The target is the lysozyme inhibitor LprI-like N-terminal domain-containing protein from Parvibaculum.

Target sequence: MGEAEMGRFLTFLPMLLVLAAGPGFSADAGDPAAKAIEGCLASYDAAAMQEKADGAPLKGATSYCTDKFFEACAEGRGWTQSAMNECQGEATGYWMGQVRQRMAAVKALGSPEIDKWLEESAASFEAYRKVRCDRFDMTQGTMYVAIKEGCETDMARERAEDLDDFLGSEPLIAKPE

Starting minibinder: RRKLRFASAADALAAPDDDGAEPVRRRLARDFYFALREGFSPEEVREKARAVIGDFPFLDPAAFDREMDDQLDIRPP

Here is the predicted structure of the unmutated complex.
Amino acid sequence: MGEAEMGRFLTFLPMLLVLAAGPGFSADAGDPAAKAIEGCLASYDAAAMQEKADGAPLKGATSYCTDKFFEACAEGRGWTQSAMNECQGEATGYWMGQVRQRMAAVKALGSPEIDKWLEESAASFEAYRKVRCDRFDMTQGTMYVAIKEGCETDMARERAEDLDDFLGSEPLIAKPE
Amino acid sequence: RRKLRFASAADALAAPDDDGAEPVRRRLARDFYFALREGFSPEEVREKARAVIGDFPFLDPAAFDREMDDQLDIRPP
């Protein structure tokens, strides 16, 4: 009685579980940027990268992996101006998705004081993002459209990292009484 | 600051599917983007790109200069 229904349910359940994969961490089937960046981060070896650099400064893992995605994306699309703009925009979209997910995680802490800080930090982020990145609208060169998109990616990635750092310090944050 | 590096002419022409100007254009687009992101000036990028382009007599220098003007122009609109 239950085995026939259980077997049919189990067959469909694995496909449904894949389609309902957790938000922002494992969307590898539906988001090429997520698949590439998260795959790169999972295999990133900081000690090996520092050894290859031979003492010279090098990018952090998230910056390195984001650039690896962008290069592969642009290479597959012929390095046209539109390809560079689109590929960098996809990297921005990935990191802004991480920002939204991490802001939701901060709100889930349930602290009105932290929520006020989060709102103020979000307003400050948007104001700074415009100042930092919109300056490239003041130049005519077509390459600066792609450079502006790279600036937007940097802002999104750095914001996502800041929120992750905040969440890593969660045990030190006072709970509401 | 890291030293500005561009692909050699031989590297640009090694693409198996295209013996013309397109592999050079693709490589320069990559090099332009990352050089500007790393903080090299448009003048540094132009000078380096011209040195690389000089190795490709089949490329029209005037068309190349117009393309660089279009891509790297820092003047306001």

None of these binders was made or tested, so all structures and binding effects are predictions.

## Mutant 1

What follows from changing the binder's A to S at position 29 and Q to L at position 71?

Result: Predicted binding is weaker. S29, in helix 2, only grazes the target, as alanine does. L71, in helix 4, keeps the backbone hydrogen bonds to target T142 and M143 but rests against target Q81 instead of M143. That exchange may be costly, though neither substitution is tested alone.

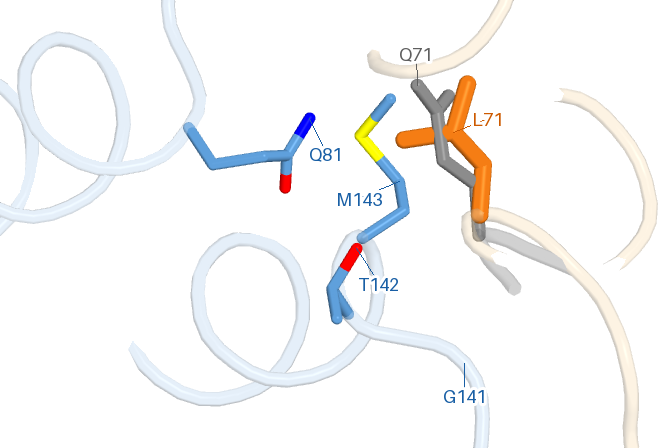
Q to L at position 71 with target Q81, G141, T142 and M143 (old side chain gray, new orange, target blue). Dashes in these pictures mark polar contacts in a single prediction; the description keeps to bonds found in a majority of the models.

## Mutant 2

How does the binder fare with R to L at position 26, D to S at position 70 and D to Q at position 73?

Result: It is expected to be a much weaker binder. In the starting design, R26 lies against target G78 and W79, while D70 and D73 make backbone hydrogen bonds along target Q140 to T142. The mutant cannot be placed reliably, so which contacts fail is unknown.

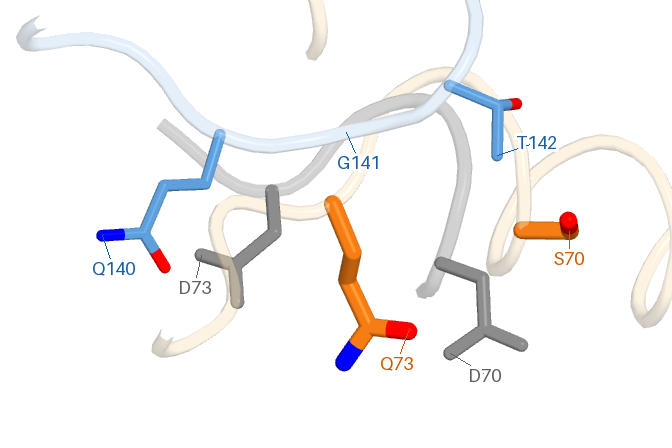
D to Q at position 73 and D to S at position 70, with target Q140, G141 and T142.

## Mutant 3

What if the binder takes R to H at position 30 and R to Y at position 75?

Result: The pair is predicted to destabilize the complex greatly, and no dependable arrangement emerges. The original R30 pairs with target E71 and leans on target W79, while R75 bonds through its backbone to target Q140. Histidine, shorter and mostly uncharged, may replace arginine poorly, but tyrosine could also contribute.

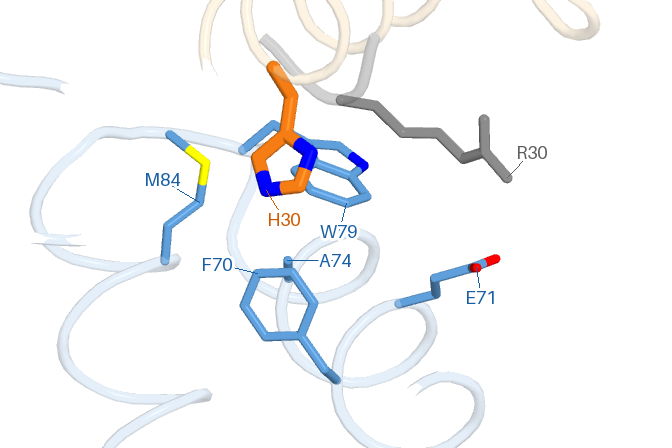
R to H at position 30, overlaid on the earlier pose, with target E71 and W79.

## Mutant 4

What do A to V at position 29 and I to D at position 74 do to the binder?

Result: Together they are predicted to be harmless but no improvement, and are not kept. The larger V29 reaches target W79 and M84, whereas D74 gives up isoleucine's hydrophobic contact with target Y144. A gain and a loss may be cancelling.

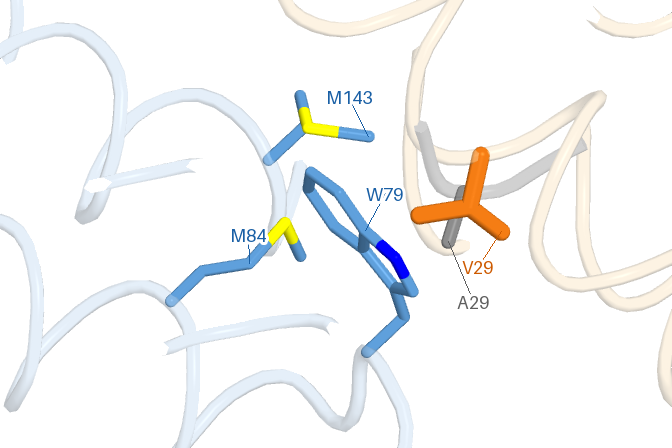
A to V at position 29, with target W79, M84 and M143.

## Mutant 5

How does the binder respond to Q to Y at position 71 and P to V at position 77?

Result: Predicted binding weakens. Y71 loses the backbone bonds to target T142 and M143, and V77 only brushes target M138, where proline sits against both M138 and Q140. The binder's C-terminal stretch appears to fit less closely.

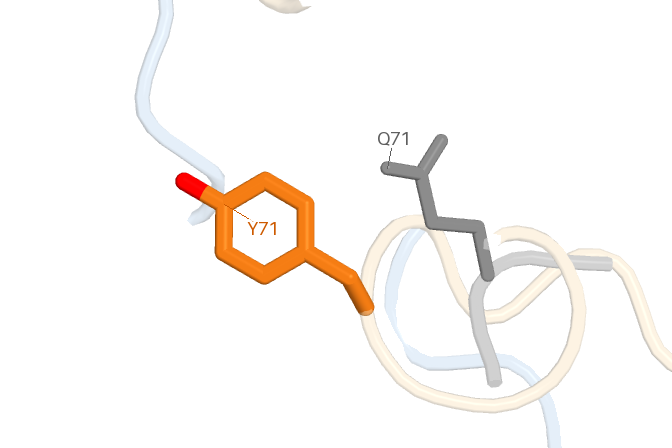
Q to Y at position 71, with the old binder overlaid on the new pose.

## Mutant 6

What comes of E to L at position 22 and R to L at position 37, both in binder helix 2?

Result: They are predicted to be very harmful, leaving the binding mode uncertain. E22 hardly meets the target, but R37 lies along target I147 and G150 and forms a salt bridge with target D154. Leucine cannot supply that charge, making position 37 the likelier cause.

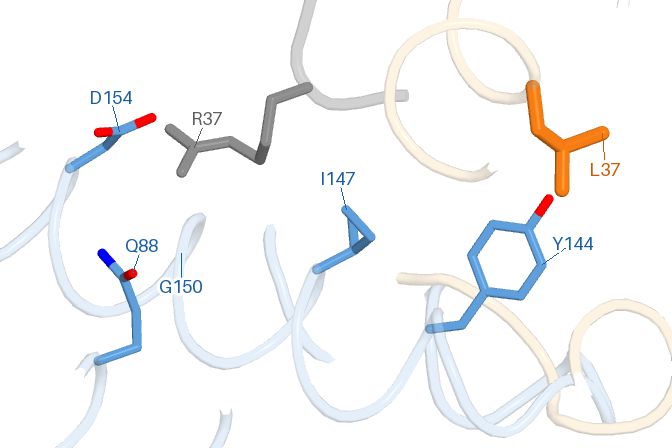
R to L at position 37, overlaid on the earlier pose, with target I147, G150 and D154.

## Mutant 7

What happens to the binder with F to W at position 34 and F to V at position 56?

Result: Predicted binding is stronger, and this becomes the best design so far. W34 keeps phenylalanine's contacts with target D67, F70 and E71 and adds a hydrogen bond to E71, which its indole NH can donate. Binder R27 also gains a salt bridge to target E75. Loop position 56 has no lasting target contact, so tryptophan is the more plausible, though unproven, contributor.

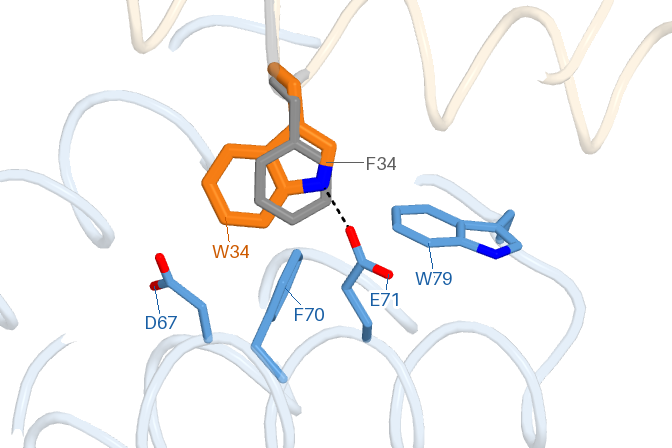
F to W at position 34, with target D67, F70, E71 and W79.

## Mutant 8

What is the effect of adding S to D at position 8 and F to I at position 32 to that binder?

Result: Predicted binding is about the same, and neither is retained. Loop position 8 stays off the interface, and I32 meets target M143 as phenylalanine does. This suggests that the contact does not require an aromatic ring.

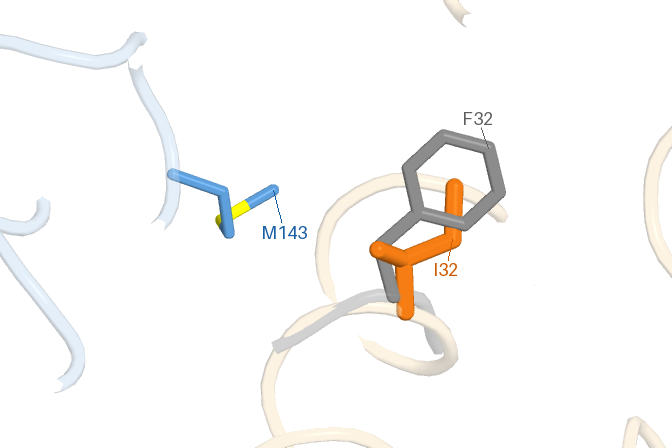
F to I at position 32, with target M143.

## Mutant 9

What about A to F at position 7 and A to V at position 15, both binder loop residues?

Result: They are predicted to stabilize the complex, and both carry forward. Neither holds a target contact, so the gain has no direct explanation. Elsewhere, binder R26 gains a salt bridge and a hydrogen bond to target E75, and binder P42 meets target Y144. The salt bridges from binder R27 and R30 disappear, as does the bond from binder D70 to target T142.

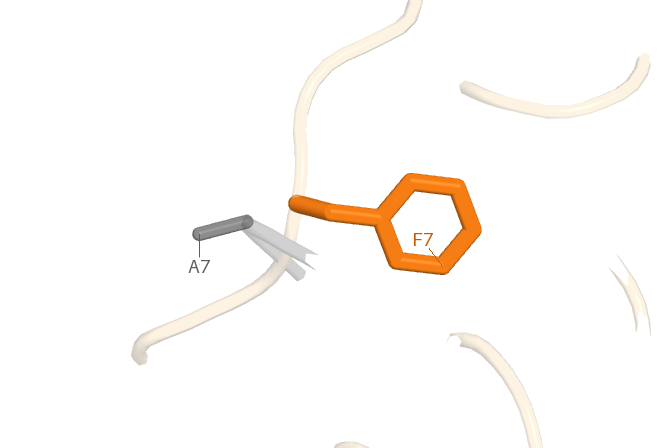
A to F at position 7, with no target residue near enough to draw.

## Mutant 10

How do R to K at position 30 and L to T at position 36 affect the binder?

Result: This mutant is expected to be a weaker binder than the best design so far. K30 stays against target W79 and even pairs with target E71. However, the smaller, polar T36 keeps target Y144 and I147 but loses M143, as does binder F32. Poorer hydrophobic coverage may outweigh the new salt bridge.

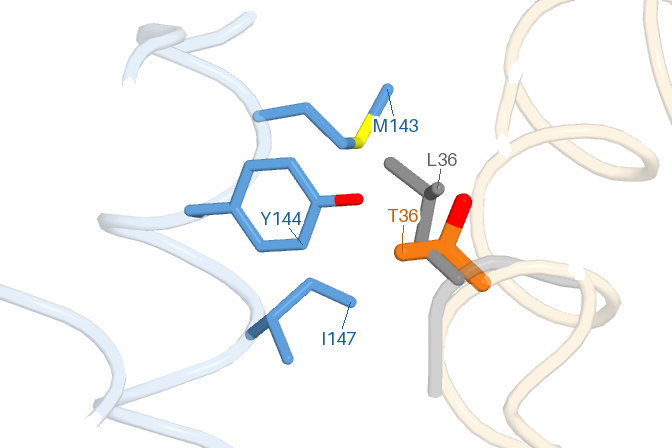
L to T at position 36, with target M143, Y144 and I147.

## Mutant 11

Where do R to A at position 25 and R to H at position 37 leave the binder?

Result: Predicted binding is far weaker, and the binder shifts. A25 cannot reproduce arginine's hydrogen bonds to the backbone of target G78 and W79, and H37 loses the salt bridge to target D154. The arginines probably anchor helix 2 at separate points, though their individual shares are unresolved.

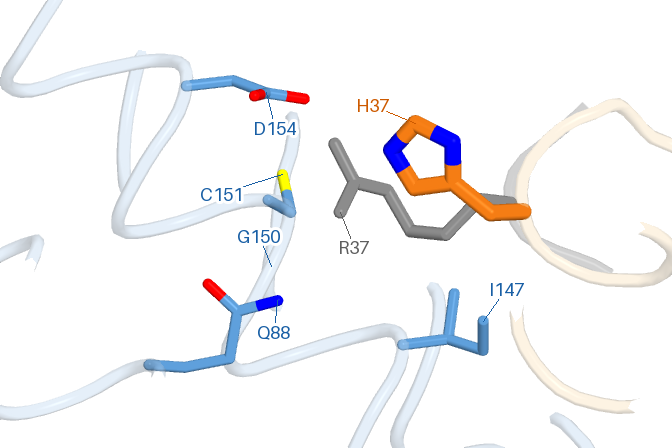
R to H at position 37, with target I147, G150 and D154.

## Mutant 12

What if the binder combines Y to E at position 33, L to Y at position 36 and D to L at position 73?

Result: The combination is predicted to be severely harmful and yields no trustworthy complex. Y33 normally nestles among target F70, M84, M143, A146 and I147 and hydrogen-bonds to target Q88. A charged glutamate probably suits that greasy pocket badly. The other substitutions may also disturb L36's hydrophobic contacts and D73's backbone bond to target T142.

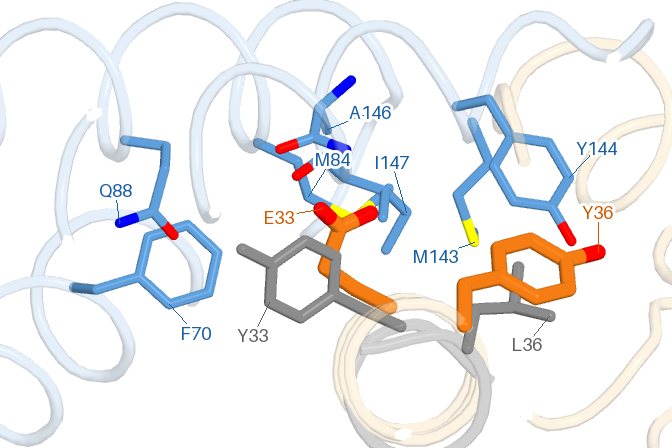
Y to E at position 33 and L to Y at position 36, overlaid on the earlier pose, with target F70, Q88, M143 and I147.

## Mutant 13

What follows from R to E at position 30 and L to K at position 72 in the binder?

Result: They are predicted to destabilize the complex substantially. E30 still touches target W79 but brings negative charge near target E71 and E75. K72 abandons leucine's contact with target M143. Both repulsion and lost packing are reasonable explanations.

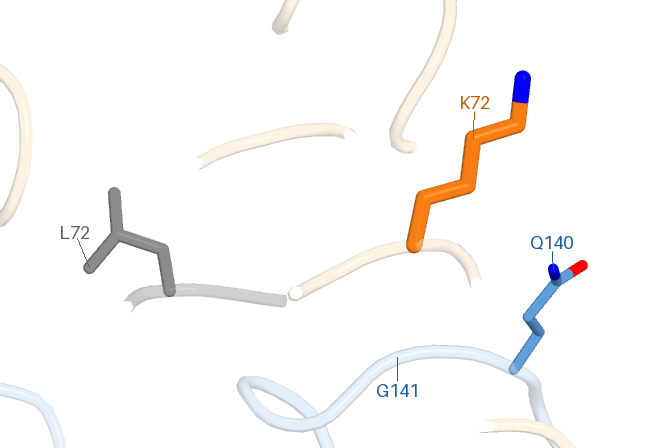
L to K at position 72, with target Q140 and G141 and the old binder overlaid on the new pose.

## Mutant 14

How does a binder with R to K at position 26 and L to Y at position 36 compare?

Result: It is expected to bind more weakly. K26 preserves the salt bridge to target E75 but loses the hydrogen bond to its backbone and the contact with target G78. Y36 no longer engages target Y144. Side-chain shape may therefore matter at either site.

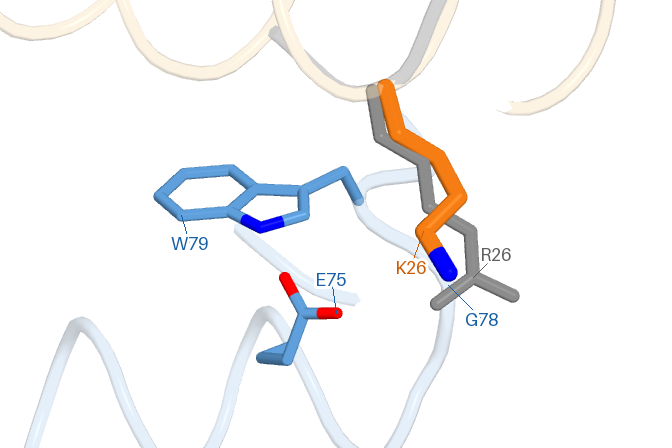
R to K at position 26, with target E75, G78 and W79.

## Mutant 15

What do L to P at position 36 and D to E at position 73 mean for the binder?

Result: Predicted binding is much weaker. The binder moves, P36 loses target Y144, and binder Y33 and R37 both leave target I147. E73 touches target G141 but lacks the backbone bond to target T142. Proline has no backbone NH and may distort helix 2, which would explain its neighbours' losses.

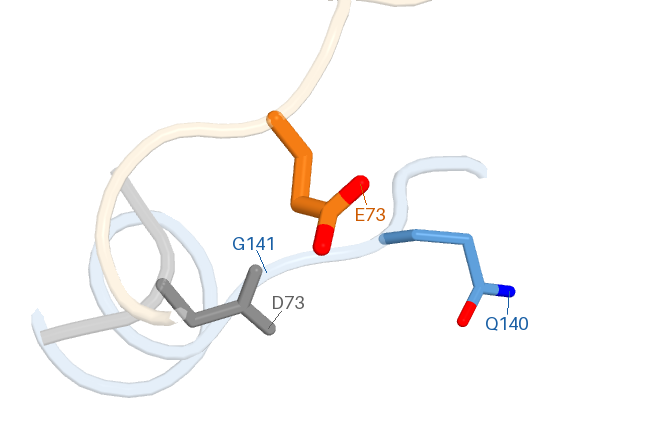
D to E at position 73, with target Q140 and G141 and the old binder overlaid on the new pose.

## Mutant 16

What happens when the binder takes P to G at position 16, P to R at position 23 and F to I at position 32?

Result: The set is predicted to be helpful, and all three join the best design so far. I32 keeps the contact with target M143, while positions 16 and 23 make no lasting target contact. Binder D70 and Q71 regain backbone bonds to the target's T142 and M143 segment, although binder P42 and L72 lose packing. Since I32 brings no evident gain in mutant 8, the proline replacements may matter more, perhaps by making helix 2 more regular.

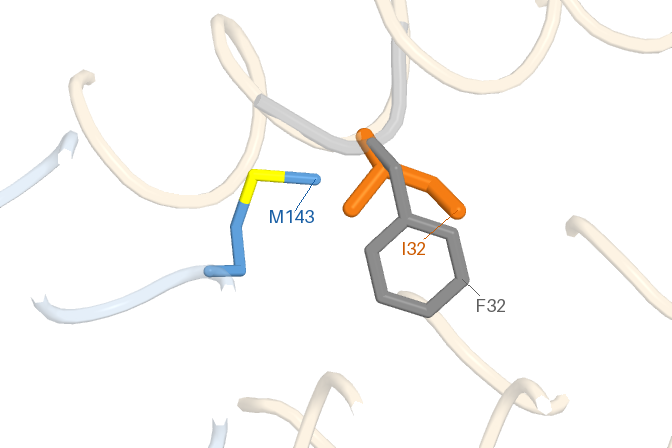
F to I at position 32, with target M143.

## Mutant 17

How does that binder fare with A to S at position 29, L to F at position 72 and R to G at position 75?

Result: The substitutions are predicted to be harmful. F72 gains contact with target M143, but G75 loses the backbone bond to target Q140, and binder D70 and Q71 lose theirs to target T142. Flexible glycine or bulky phenylalanine may unsettle this stretch. S29 again only skims the target, and its own effect remains unknown.

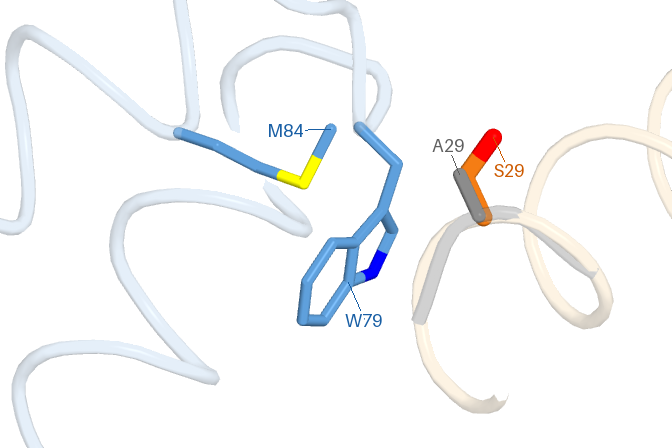
A to S at position 29, with target W79 and M84.

## What the predictions favor

The best design overall is mutant 16, which includes the substitutions of mutants 7 and 9 and is expected to be a far stronger binder than the start.

Its sequence: RRKLRFFSAADALAVGDDDGAERVRRRLARDIYWALREGFSPEEVREKARAVIGDVPFLDPAAFDREMDDQLDIRPP

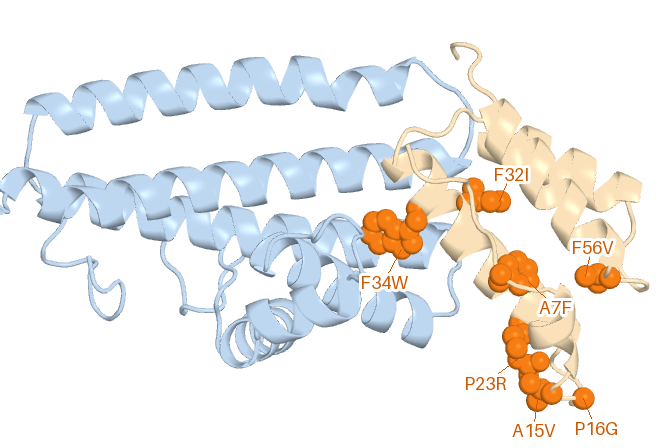
The final complex, with the target pale blue, the binder pale orange and side chains that differ from the start as orange spheres.

The predictions favor a hydrophobic face on binder helix 2. It has tyrosine at position 33 for the pocket by target Q88, tryptophan at 34 for target F70 and E71, leucine at 36 for target M143, Y144 and I147, and isoleucine or phenylalanine at 32. Arginines flank it, with binder positions 25, 26 and 30 facing target E75 to W79 and position 37 pairing with target D154. Binder residues 70 to 77 follow target M138 to Y144, largely through backbone hydrogen bonds, with glutamine at 71 and proline at 77 adding packing.

The predictions disfavor acidic residues at binder positions 30 and 33, threonine, tyrosine or proline at 36, replacement of the flanking arginines, and changes that loosen the C-terminal backbone bonds. Because every mutant combines substitutions, these preferences for single positions remain inferences.